# Nanobody mutations against Mucilaginibacter 3-hydroxyacyl-[acyl-carrier-protein] dehydratase

Target sequence: MLKDSLYTVNALKHADQQIEAMLVLHPGHAIFKGHYPTQPVLPGACMLQMIKEVLEQALDRQLQLIKAGQIKFLNMIDPEKNAEVGMLIKYIPEDNLLKVTATLTTADGAACKLQGMFQLN

Starting nanobody, numbered sequentially like the target: QVQLVESGGGLVQAGGSLRLSCAASGSINSDWPLGWYRQAPGKQREVVATSASPDENHYADSVKGRFTISRDNDKNTVDLQMNNLKPEDTADYYCRAFRITSSGRLLSYWGQGTQVTVSS

In silico complex, binder last:
Amino acid sequence: MLKDSLYTVNALKHADQQIEAMLVLHPGHAIFKGHYPTQPVLPGACMLQMIKEVLEQALDRQLQLIKAGQIKFLNMIDPEKNAEVGMLIKYIPEDNLLKVTATLTTADGAACKLQGMFQLN
Amino acid sequence: QVQLVESGGGLVQAGGSLRLSCAASGSINSDWPLGWYRQAPGKQREVVATSASPDENHYADSVKGRFTISRDNDKNTVDLQMNNLKPEDTADYYCRAFRITSSGRLLSYWGQGTQVTVSS
Repeated sequence: MLKDSLYTVNALKHADQQIEAMLVLHPGHAIFKGHYPTQPVLPGACMLQMIKEVLEQALDRQLQLIKAGQIKFLNMIDPEKNAEVGMLIKYIPEDNLLKVTATLTTADGAACKLQGMFQLN
Repeated sequence: QVQLVESGGGLVQAGGSLRLSCAASGSINSDWPLGWYRQAPGKQREVVATSASPDENHYADSVKGRFTISRDNDKNTVDLQMNNLKPEDTADYYCRAFRITSSGRLLSYWGQGTQVTVSS
């Protein structure tokens, strides 16, 4: 669980099957020291985990990513340059599944786009 | 025209209270998350509190229990009640409205700021 360790959720609005969140990264987190110690970059796996955790918070449910249909990593996120990350999630429920599109954004533009499927646990 | 106008700053003794107010106008409506940020001299701007809706508020750890954010959708205002102020709360305080568009673009508007000075 990366929430409240790697990042905090500083704003979250959930309405009409859409989640709009503002996250702040903690640049001193050990992940940045161990992964890229001379040039810290938010790993793509962390971006995916952050999307999952924000969706879980908004729905108050545990989820499992079961299919990543398309993942685009458009820009690197340097937490010392861009600690503030915007996140937009849209989802469509279908029984115990959620069809999800998600975008992570910084002041420099879109950093990650995901199309995937989560399962309610 | 989009405008955010802050008021309520000033000089206060440690332990005192201030209430900041931000009036939003133009295309900024009740659907926009609003927040208060601050920047002390020589430091990076940091979040203080945000209100995504009247019931969805968030606070920085350094101000929890001392500051209260509230919004009035009819007046299109967001206020920050600051109690038990400390010298380390001294900063320029900024109102912000932001929105993430459907294309994933971050829109952000800032006020001009209001100075808060907390003397010991």

All structures and outcomes here are computed predictions, and none has been measured.

## Round 1: p.Glu56Trp

Binder Glu56, in CDR2, only grazes target Leu12, Lys13 and His14. For the p.Glu56Trp variant, predicted binding deteriorates sharply. No reliable bound arrangement emerges, perhaps because the bulky indole cannot fit beside this target strand.

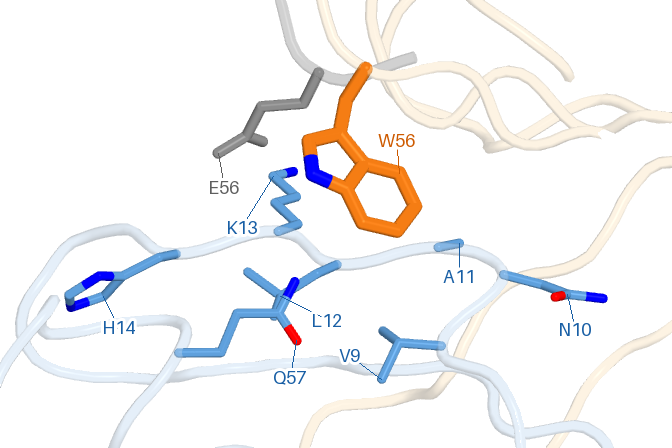
p.Glu56Trp, with the old side chain gray, the new one orange and target residues, including Leu12, Lys13 and His14, blue. Each close-up shows one of several predicted models, with close polar atoms joined by dashes; the description keeps to bonds found in a majority of the models.

## Round 2: p.Thr50Gly

Binder Thr50, in CDR2, hydrogen-bonds to the backbone of target Asn10. The mutation greatly weakens predicted affinity, and the nanobody has no convincing placement. Glycine removes the bonding hydroxyl and may also loosen the binder's own strand.

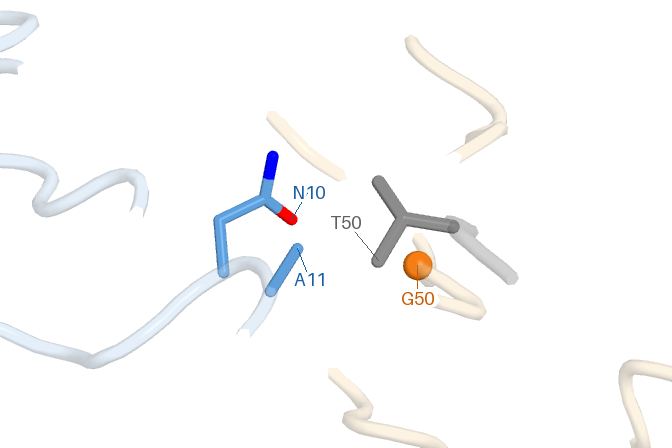
p.Thr50Gly beside target Asn10 and Ala11.

## Round 3: p.Ser103Gln

Binder Ser103, in CDR3, has no lasting contact with the target. With p.Ser103Gln, modelled binding weakens.

Glutamine finds no partner either. Binder Pro33 and Tyr37 reach target Ala11 and Glu84, respectively, but binder Ala52 leaves target Lys13, Leu106 leaves target Met22, and Ile100 loses its backbone hydrogen bond to target Glu20. The cost seems indirect, possibly through altered loop shape.

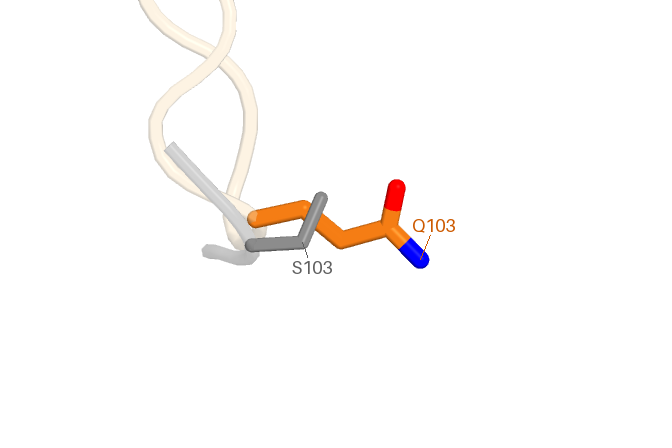
p.Ser103Gln, with no target residue near enough to draw.

## Round 4: p.Ile100Lys

Binder Ile100, in CDR3, rests against target Glu20, Gly86 and Met87, and its backbone hydrogen-bonds to Glu20. The binding prediction for p.Ile100Lys is a large loss. No dependable complex results. Although target Glu20 offers an opposite charge, a flexible, charged lysine probably cannot replace isoleucine's compact nonpolar packing.

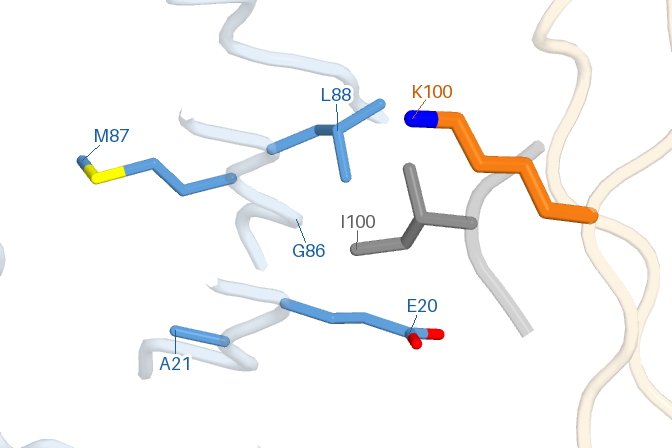
p.Ile100Lys laid onto the earlier design's pose, with target Glu20, Gly86 and Met87.

## Round 5: p.Ser102Arg

Binder Ser102, in CDR3, brushes target Leu88 and Lys90. Introduced into the binder, p.Ser102Arg compromises predicted affinity.

Arginine only skims those residues and target Asp16 and Gln18, and the nanobody shifts. The Pro33 and Tyr37 contacts of round 3 reappear, while binder Asp31 and Ala52 release target Lys13 and Ile100 loses its backbone bond. The long side chain seems to displace useful contacts without anchoring itself.

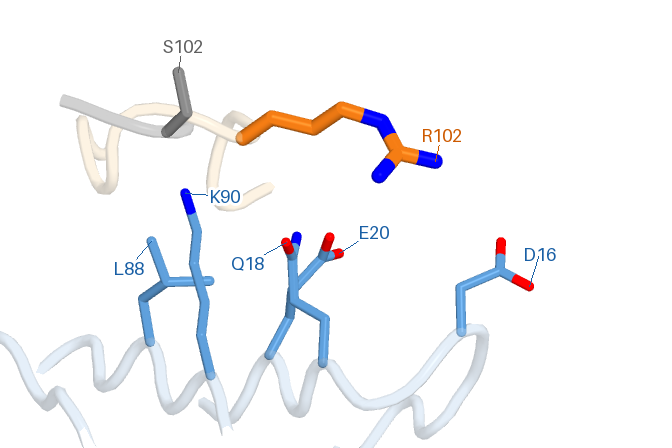
p.Ser102Arg near target Asp16, Gln18, Leu88 and Lys90.

## Round 6: p.Arg99Lys

Binder Arg99, in CDR3, forms a salt bridge with target Glu20 but lies near the like charge of target Lys13. As modelled, p.Arg99Lys is a gain for binding, and it enters the baseline.

Lysine keeps both the bridge and the positive neighbour, and binder Pro33 now meets target Glu20. With charge unchanged, the smaller head group may simply fit better.

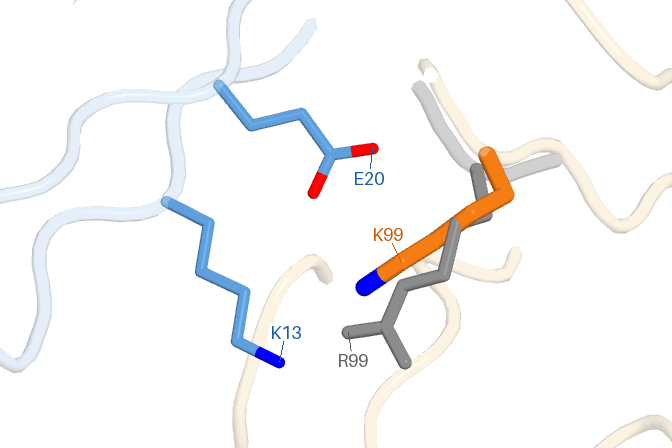
p.Arg99Lys with target Lys13 and Glu20.

## Round 7: p.Trp32Phe

Binder Trp32, in CDR1, makes only glancing contact with target Lys13. For the p.Trp32Phe variant, binding is predicted to improve, and the mutation is carried forward. Phenylalanine has no persistent target partner, so the contacts do not explain the gain.

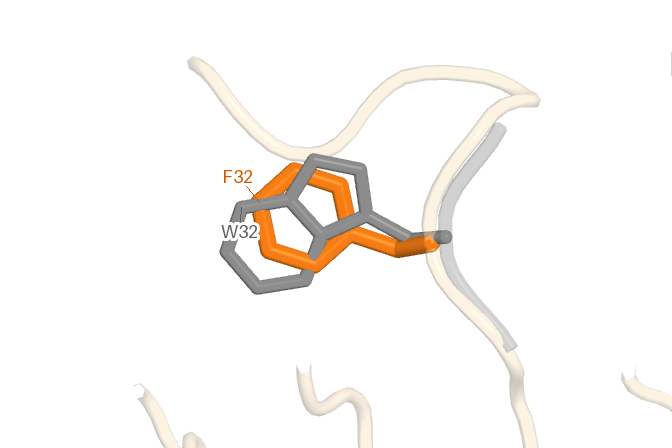
p.Trp32Phe, with no target residue within drawing range.

## Round 8: p.Leu106Ser

Binder Leu106, in CDR3, lies against target Met22. The mutation severely weakens computed affinity, leaving no well-defined binding mode. Small, polar serine probably cannot cover the hydrophobic methionine as leucine does.

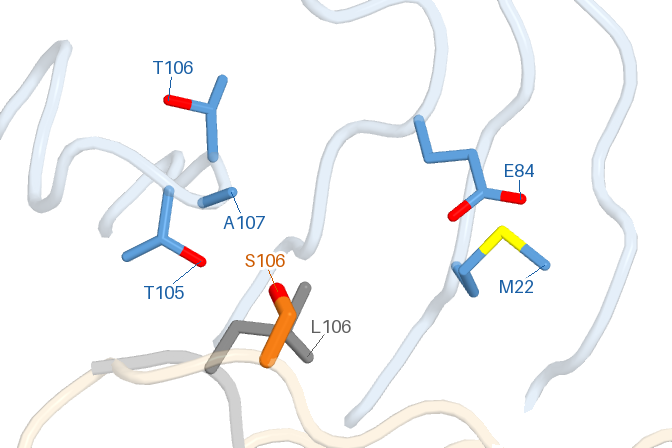
p.Leu106Ser near target Met22, Glu84 and Thr106.

## Round 9: p.Glu56Gln

In the current baseline, binder Glu56 leans on target Lys13 and hydrogen-bonds to the backbone of target His14. With p.Glu56Gln, predicted binding improves, and the baseline takes the mutation.

Glutamine keeps these contacts and adds packing against His14, while binder Ile100 reaches target Thr105. An amide can donate as well as accept hydrogen bonds, which may suit exposed backbone better than a carboxylate does, without tryptophan's bulk.

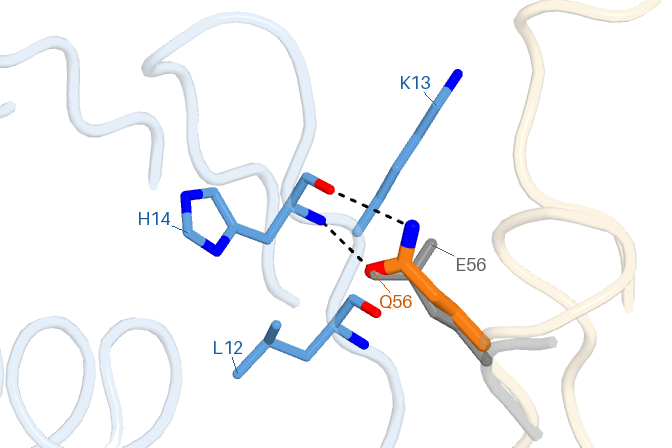
p.Glu56Gln alongside target Leu12, Lys13 and His14.

## Round 10: p.Arg105Phe

Binder Arg105, in CDR3, scarcely reaches target Thr105. The computed call for p.Arg105Phe is a loss of binding. Phenylalanine makes the same faint contact, so the interface offers no clear explanation.

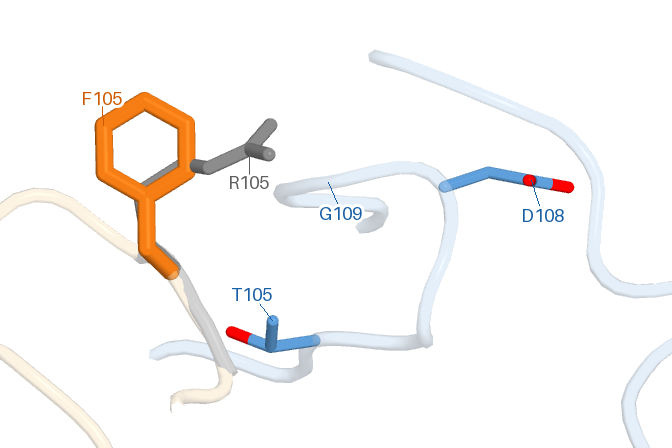
Binder p.Arg105Phe near target Thr105, Asp108 and Gly109.

## Round 11: p.Ile100Leu

Binder Ile100 now nestles among target Glu20, Gly86, Met87, Leu88 and Thr105, with its backbone still bonded to Glu20. Introducing p.Ile100Leu gives a lower predicted affinity.

The nanobody docks differently, with leucine against target Glu20, Ala21 and Gly86 and the backbone bond gone. The two residues are isomers, so the site appears sensitive to where the side chain branches.

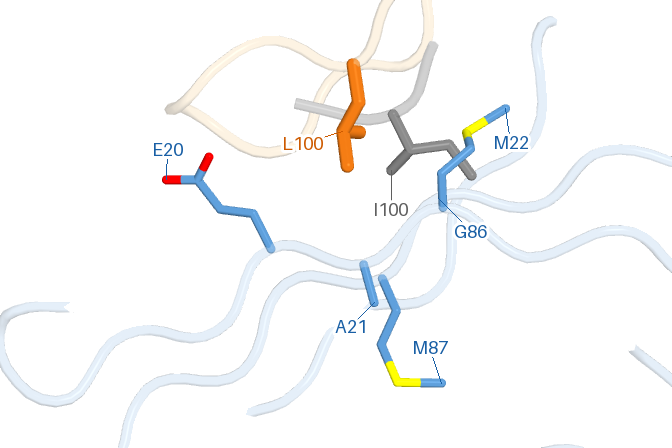
p.Ile100Leu, with the old binder laid onto the new pose, near target Glu20, Ala21 and Gly86.

## Round 12: p.Phe98Tyr

Binder Phe98, in CDR3, covers target Ala11 and Met22. By prediction, p.Phe98Tyr is a major loss for binding. Tyrosine retains Met22 but loses Ala11. Its hydroxyl is probably costly to accommodate on a nonpolar patch without a hydrogen-bond partner.

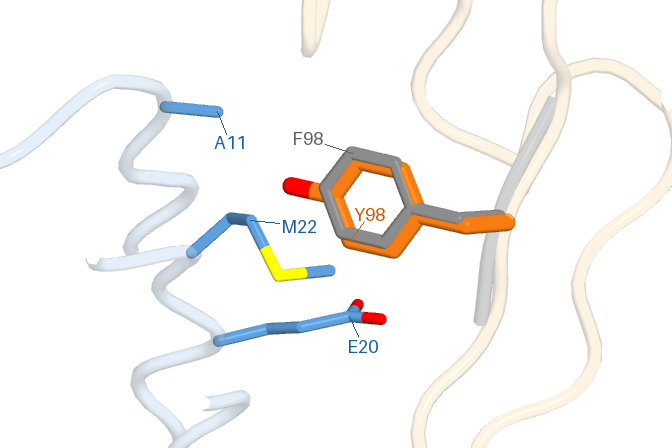
p.Phe98Tyr with target Ala11, Glu20 and Met22.

## Round 13: p.Ile100Phe

Binder Ile100 spans target Glu20, Gly86 to Leu88, and Thr105. For the p.Ile100Phe variant, modelled binding deteriorates greatly.

Phenylalanine keeps all these partners except Thr105, and the backbone of binder Ser102 bonds to target Lys90. However, binder Pro33 leaves target Glu20, and Gln56 loses its packing on target Lys13 and its bond to His14. The larger ring may lever the other loops away.

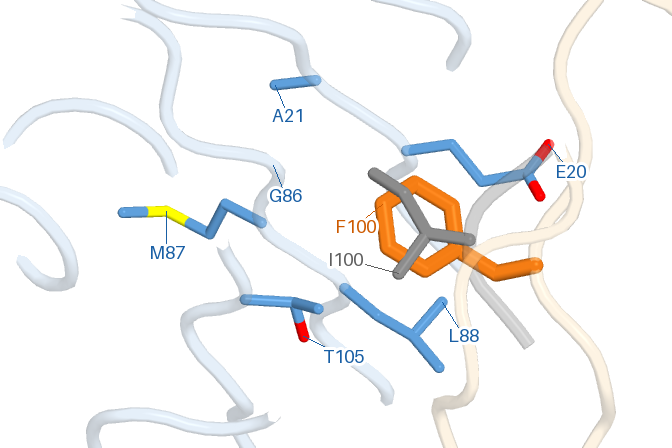
p.Ile100Phe among target Glu20, Gly86, Met87, Leu88 and Thr105.

## Round 14: p.Pro33Ile

Binder Pro33, in CDR1, sits against target Glu20. The mutation improves predicted affinity and joins the baseline.

Isoleucine instead contacts target Ala11 and Lys13, and the backbone of binder Ser30 gains a hydrogen bond to Lys13. Binder Phe98 gives up Ala11, and binder Leu106 loses a contact with target Thr106. Replacing proline may relax the loop while supplying a nonpolar surface for alanine's methyl group and lysine's aliphatic stem.

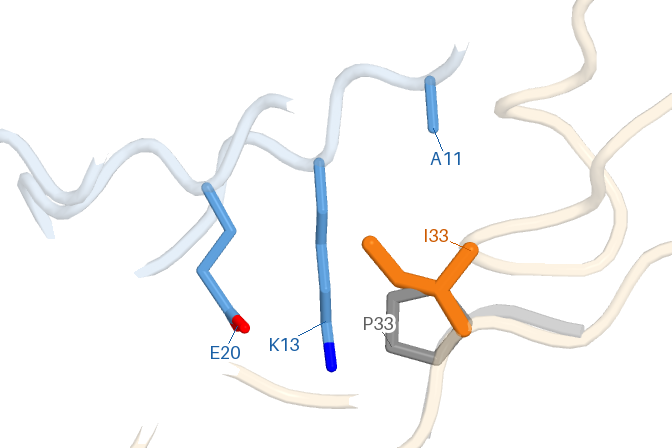
p.Pro33Ile beside target Ala11, Lys13 and Glu20.

## Round 15: p.His58Asn

Binder His58, in CDR2, hydrogen-bonds to the backbone of target Val9 and rests on Asn10. With p.His58Asn, predicted binding holds about steady, and the baseline keeps histidine. Asparagine preserves the packing without the hydrogen bond, suggesting that this bond contributes little.

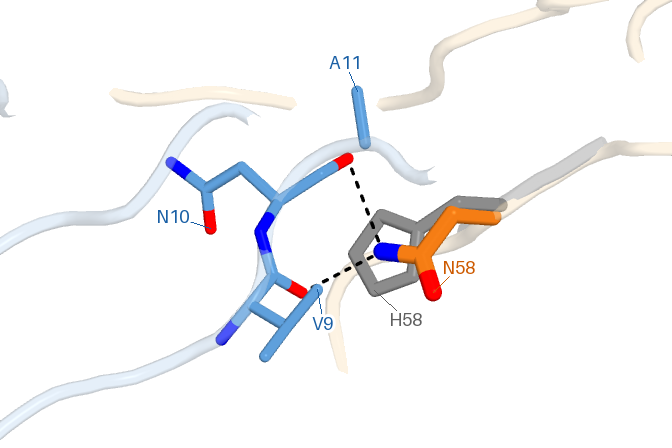
p.His58Asn next to target Val9, Asn10 and Ala11.

## Round 16: p.Ile33Asn

Binder Ile33 lies across target Ala11 and Lys13. The binding prediction for p.Ile33Asn is a heavy loss.

Asparagine trades this packing for a hydrogen bond to target Glu20. Binder Tyr37, Ala52 and His58 gain hydrogen bonds to target Glu84, Lys13 and Asn10, respectively. Meanwhile binder Val47 comes off target Asn10, Thr50 comes off target Ala11, and Gln56 loses its bond to target His14. The added polar contacts apparently cannot repay the lost nonpolar fit.

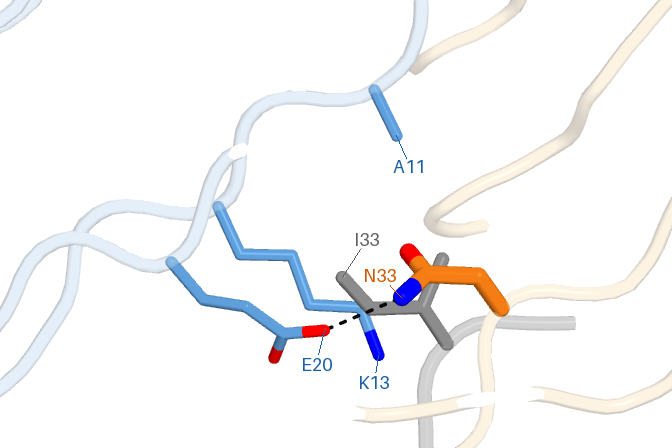
p.Ile33Asn beside target Ala11, Lys13 and Glu20.

## Round 17: p.Arg96Gly

Binder Arg96, in CDR3, forms a salt bridge with target Glu84. Introduced into the binder, p.Arg96Gly roughly conserves predicted affinity, and the baseline retains arginine.

Glycine makes no sustained contact, and binder Ser30, Asp31 and Thr50 lose their hydrogen bonds to the target. In exchange, binder Ile33 reaches target Leu12, and Tyr37 lies against target Asn10 and bonds to its backbone. These gains may offset the losses.

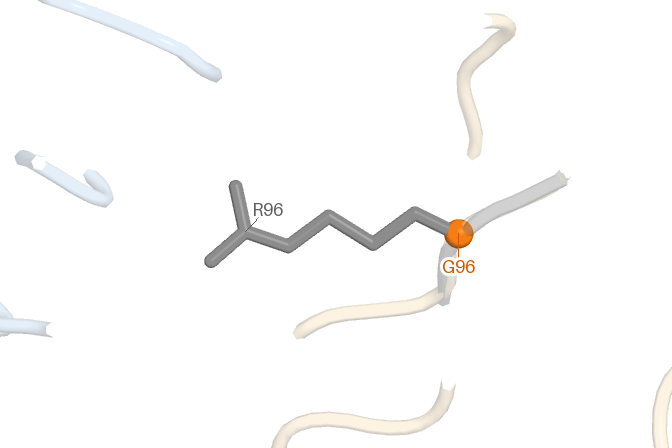
p.Arg96Gly, with the old binder laid onto the new pose and no target residue close enough to draw.

## Round 18: p.Ile100Met

Binder Ile100 contacts target Gly86, Met87, Leu88 and Thr105, and its backbone bonds to target Glu20. As computed, p.Ile100Met is a loss for binding.

Methionine retains all of this and adds packing against Glu20, so the contacts do not account for the result. Its flexible chain may cost more to hold still than β-branched isoleucine.

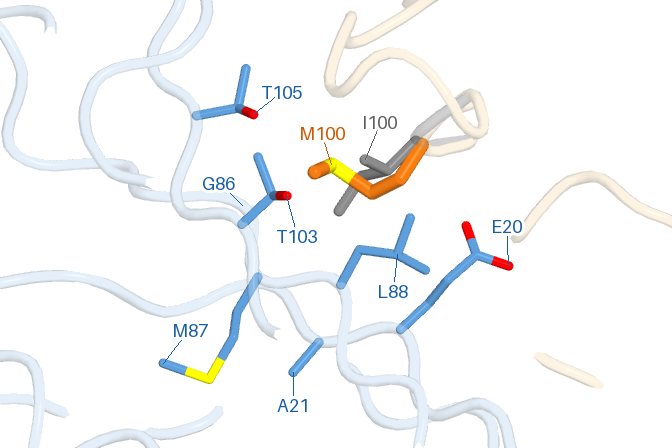
p.Ile100Met among target Glu20, Gly86, Met87, Leu88 and Thr105.

## Combined design: p.Trp32Phe, p.Pro33Ile, p.Glu56Gln and p.Arg99Lys

The best design is the baseline reached in round 14. It has a well-defined modelled interface and is predicted to bind far better than the starting nanobody.

Final sequence: QVQLVESGGGLVQAGGSLRLSCAASGSINSDFILGWYRQAPGKQREVVATSASPDQNHYADSVKGRFTISRDNDKNTVDLQMNNLKPEDTADYYCRAFKITSSGRLLSYWGQGTQVTVSS

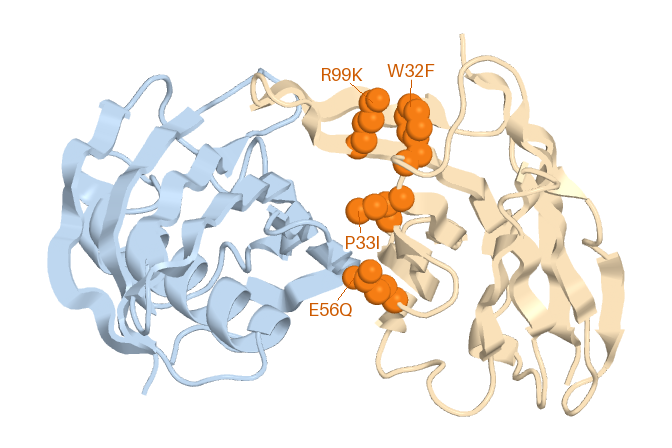
The whole final complex, with the target pale blue, the binder pale orange and side chains that differ from the start as orange spheres.

## What this target wants from a binder

The predictions favor closely fitted nonpolar side chains against the target's strands: binder Ile33 on target Ala11 and Lys13, Phe98 and Leu106 on target Met22, and Ile100 on target Gly86 to Leu88 and Thr105. At binder position 100, shape seems decisive, since even leucine and methionine fall short.

Around this core, they favor binder Thr50 and Gln56 bonding to the target backbone at Asn10 and His14. The binder's own backbone holds target Lys13 through Ser30 and Asp31, target Glu20 through Ile100, and target Thr105 through Gly104. Binder Phe32 and Lys99 are preferred, although neither has a steady target contact in the final model. The binder's His58 hydrogen bond and Arg96 salt bridge each appear dispensable.

The predictions disfavor polar replacements at binder positions 33, 98, 100 and 106, large rings at 56 and 100, and glycine at 50. They also argue against Arg102, Gln103 and Phe105 in CDR3, even though those positions hardly meet the target.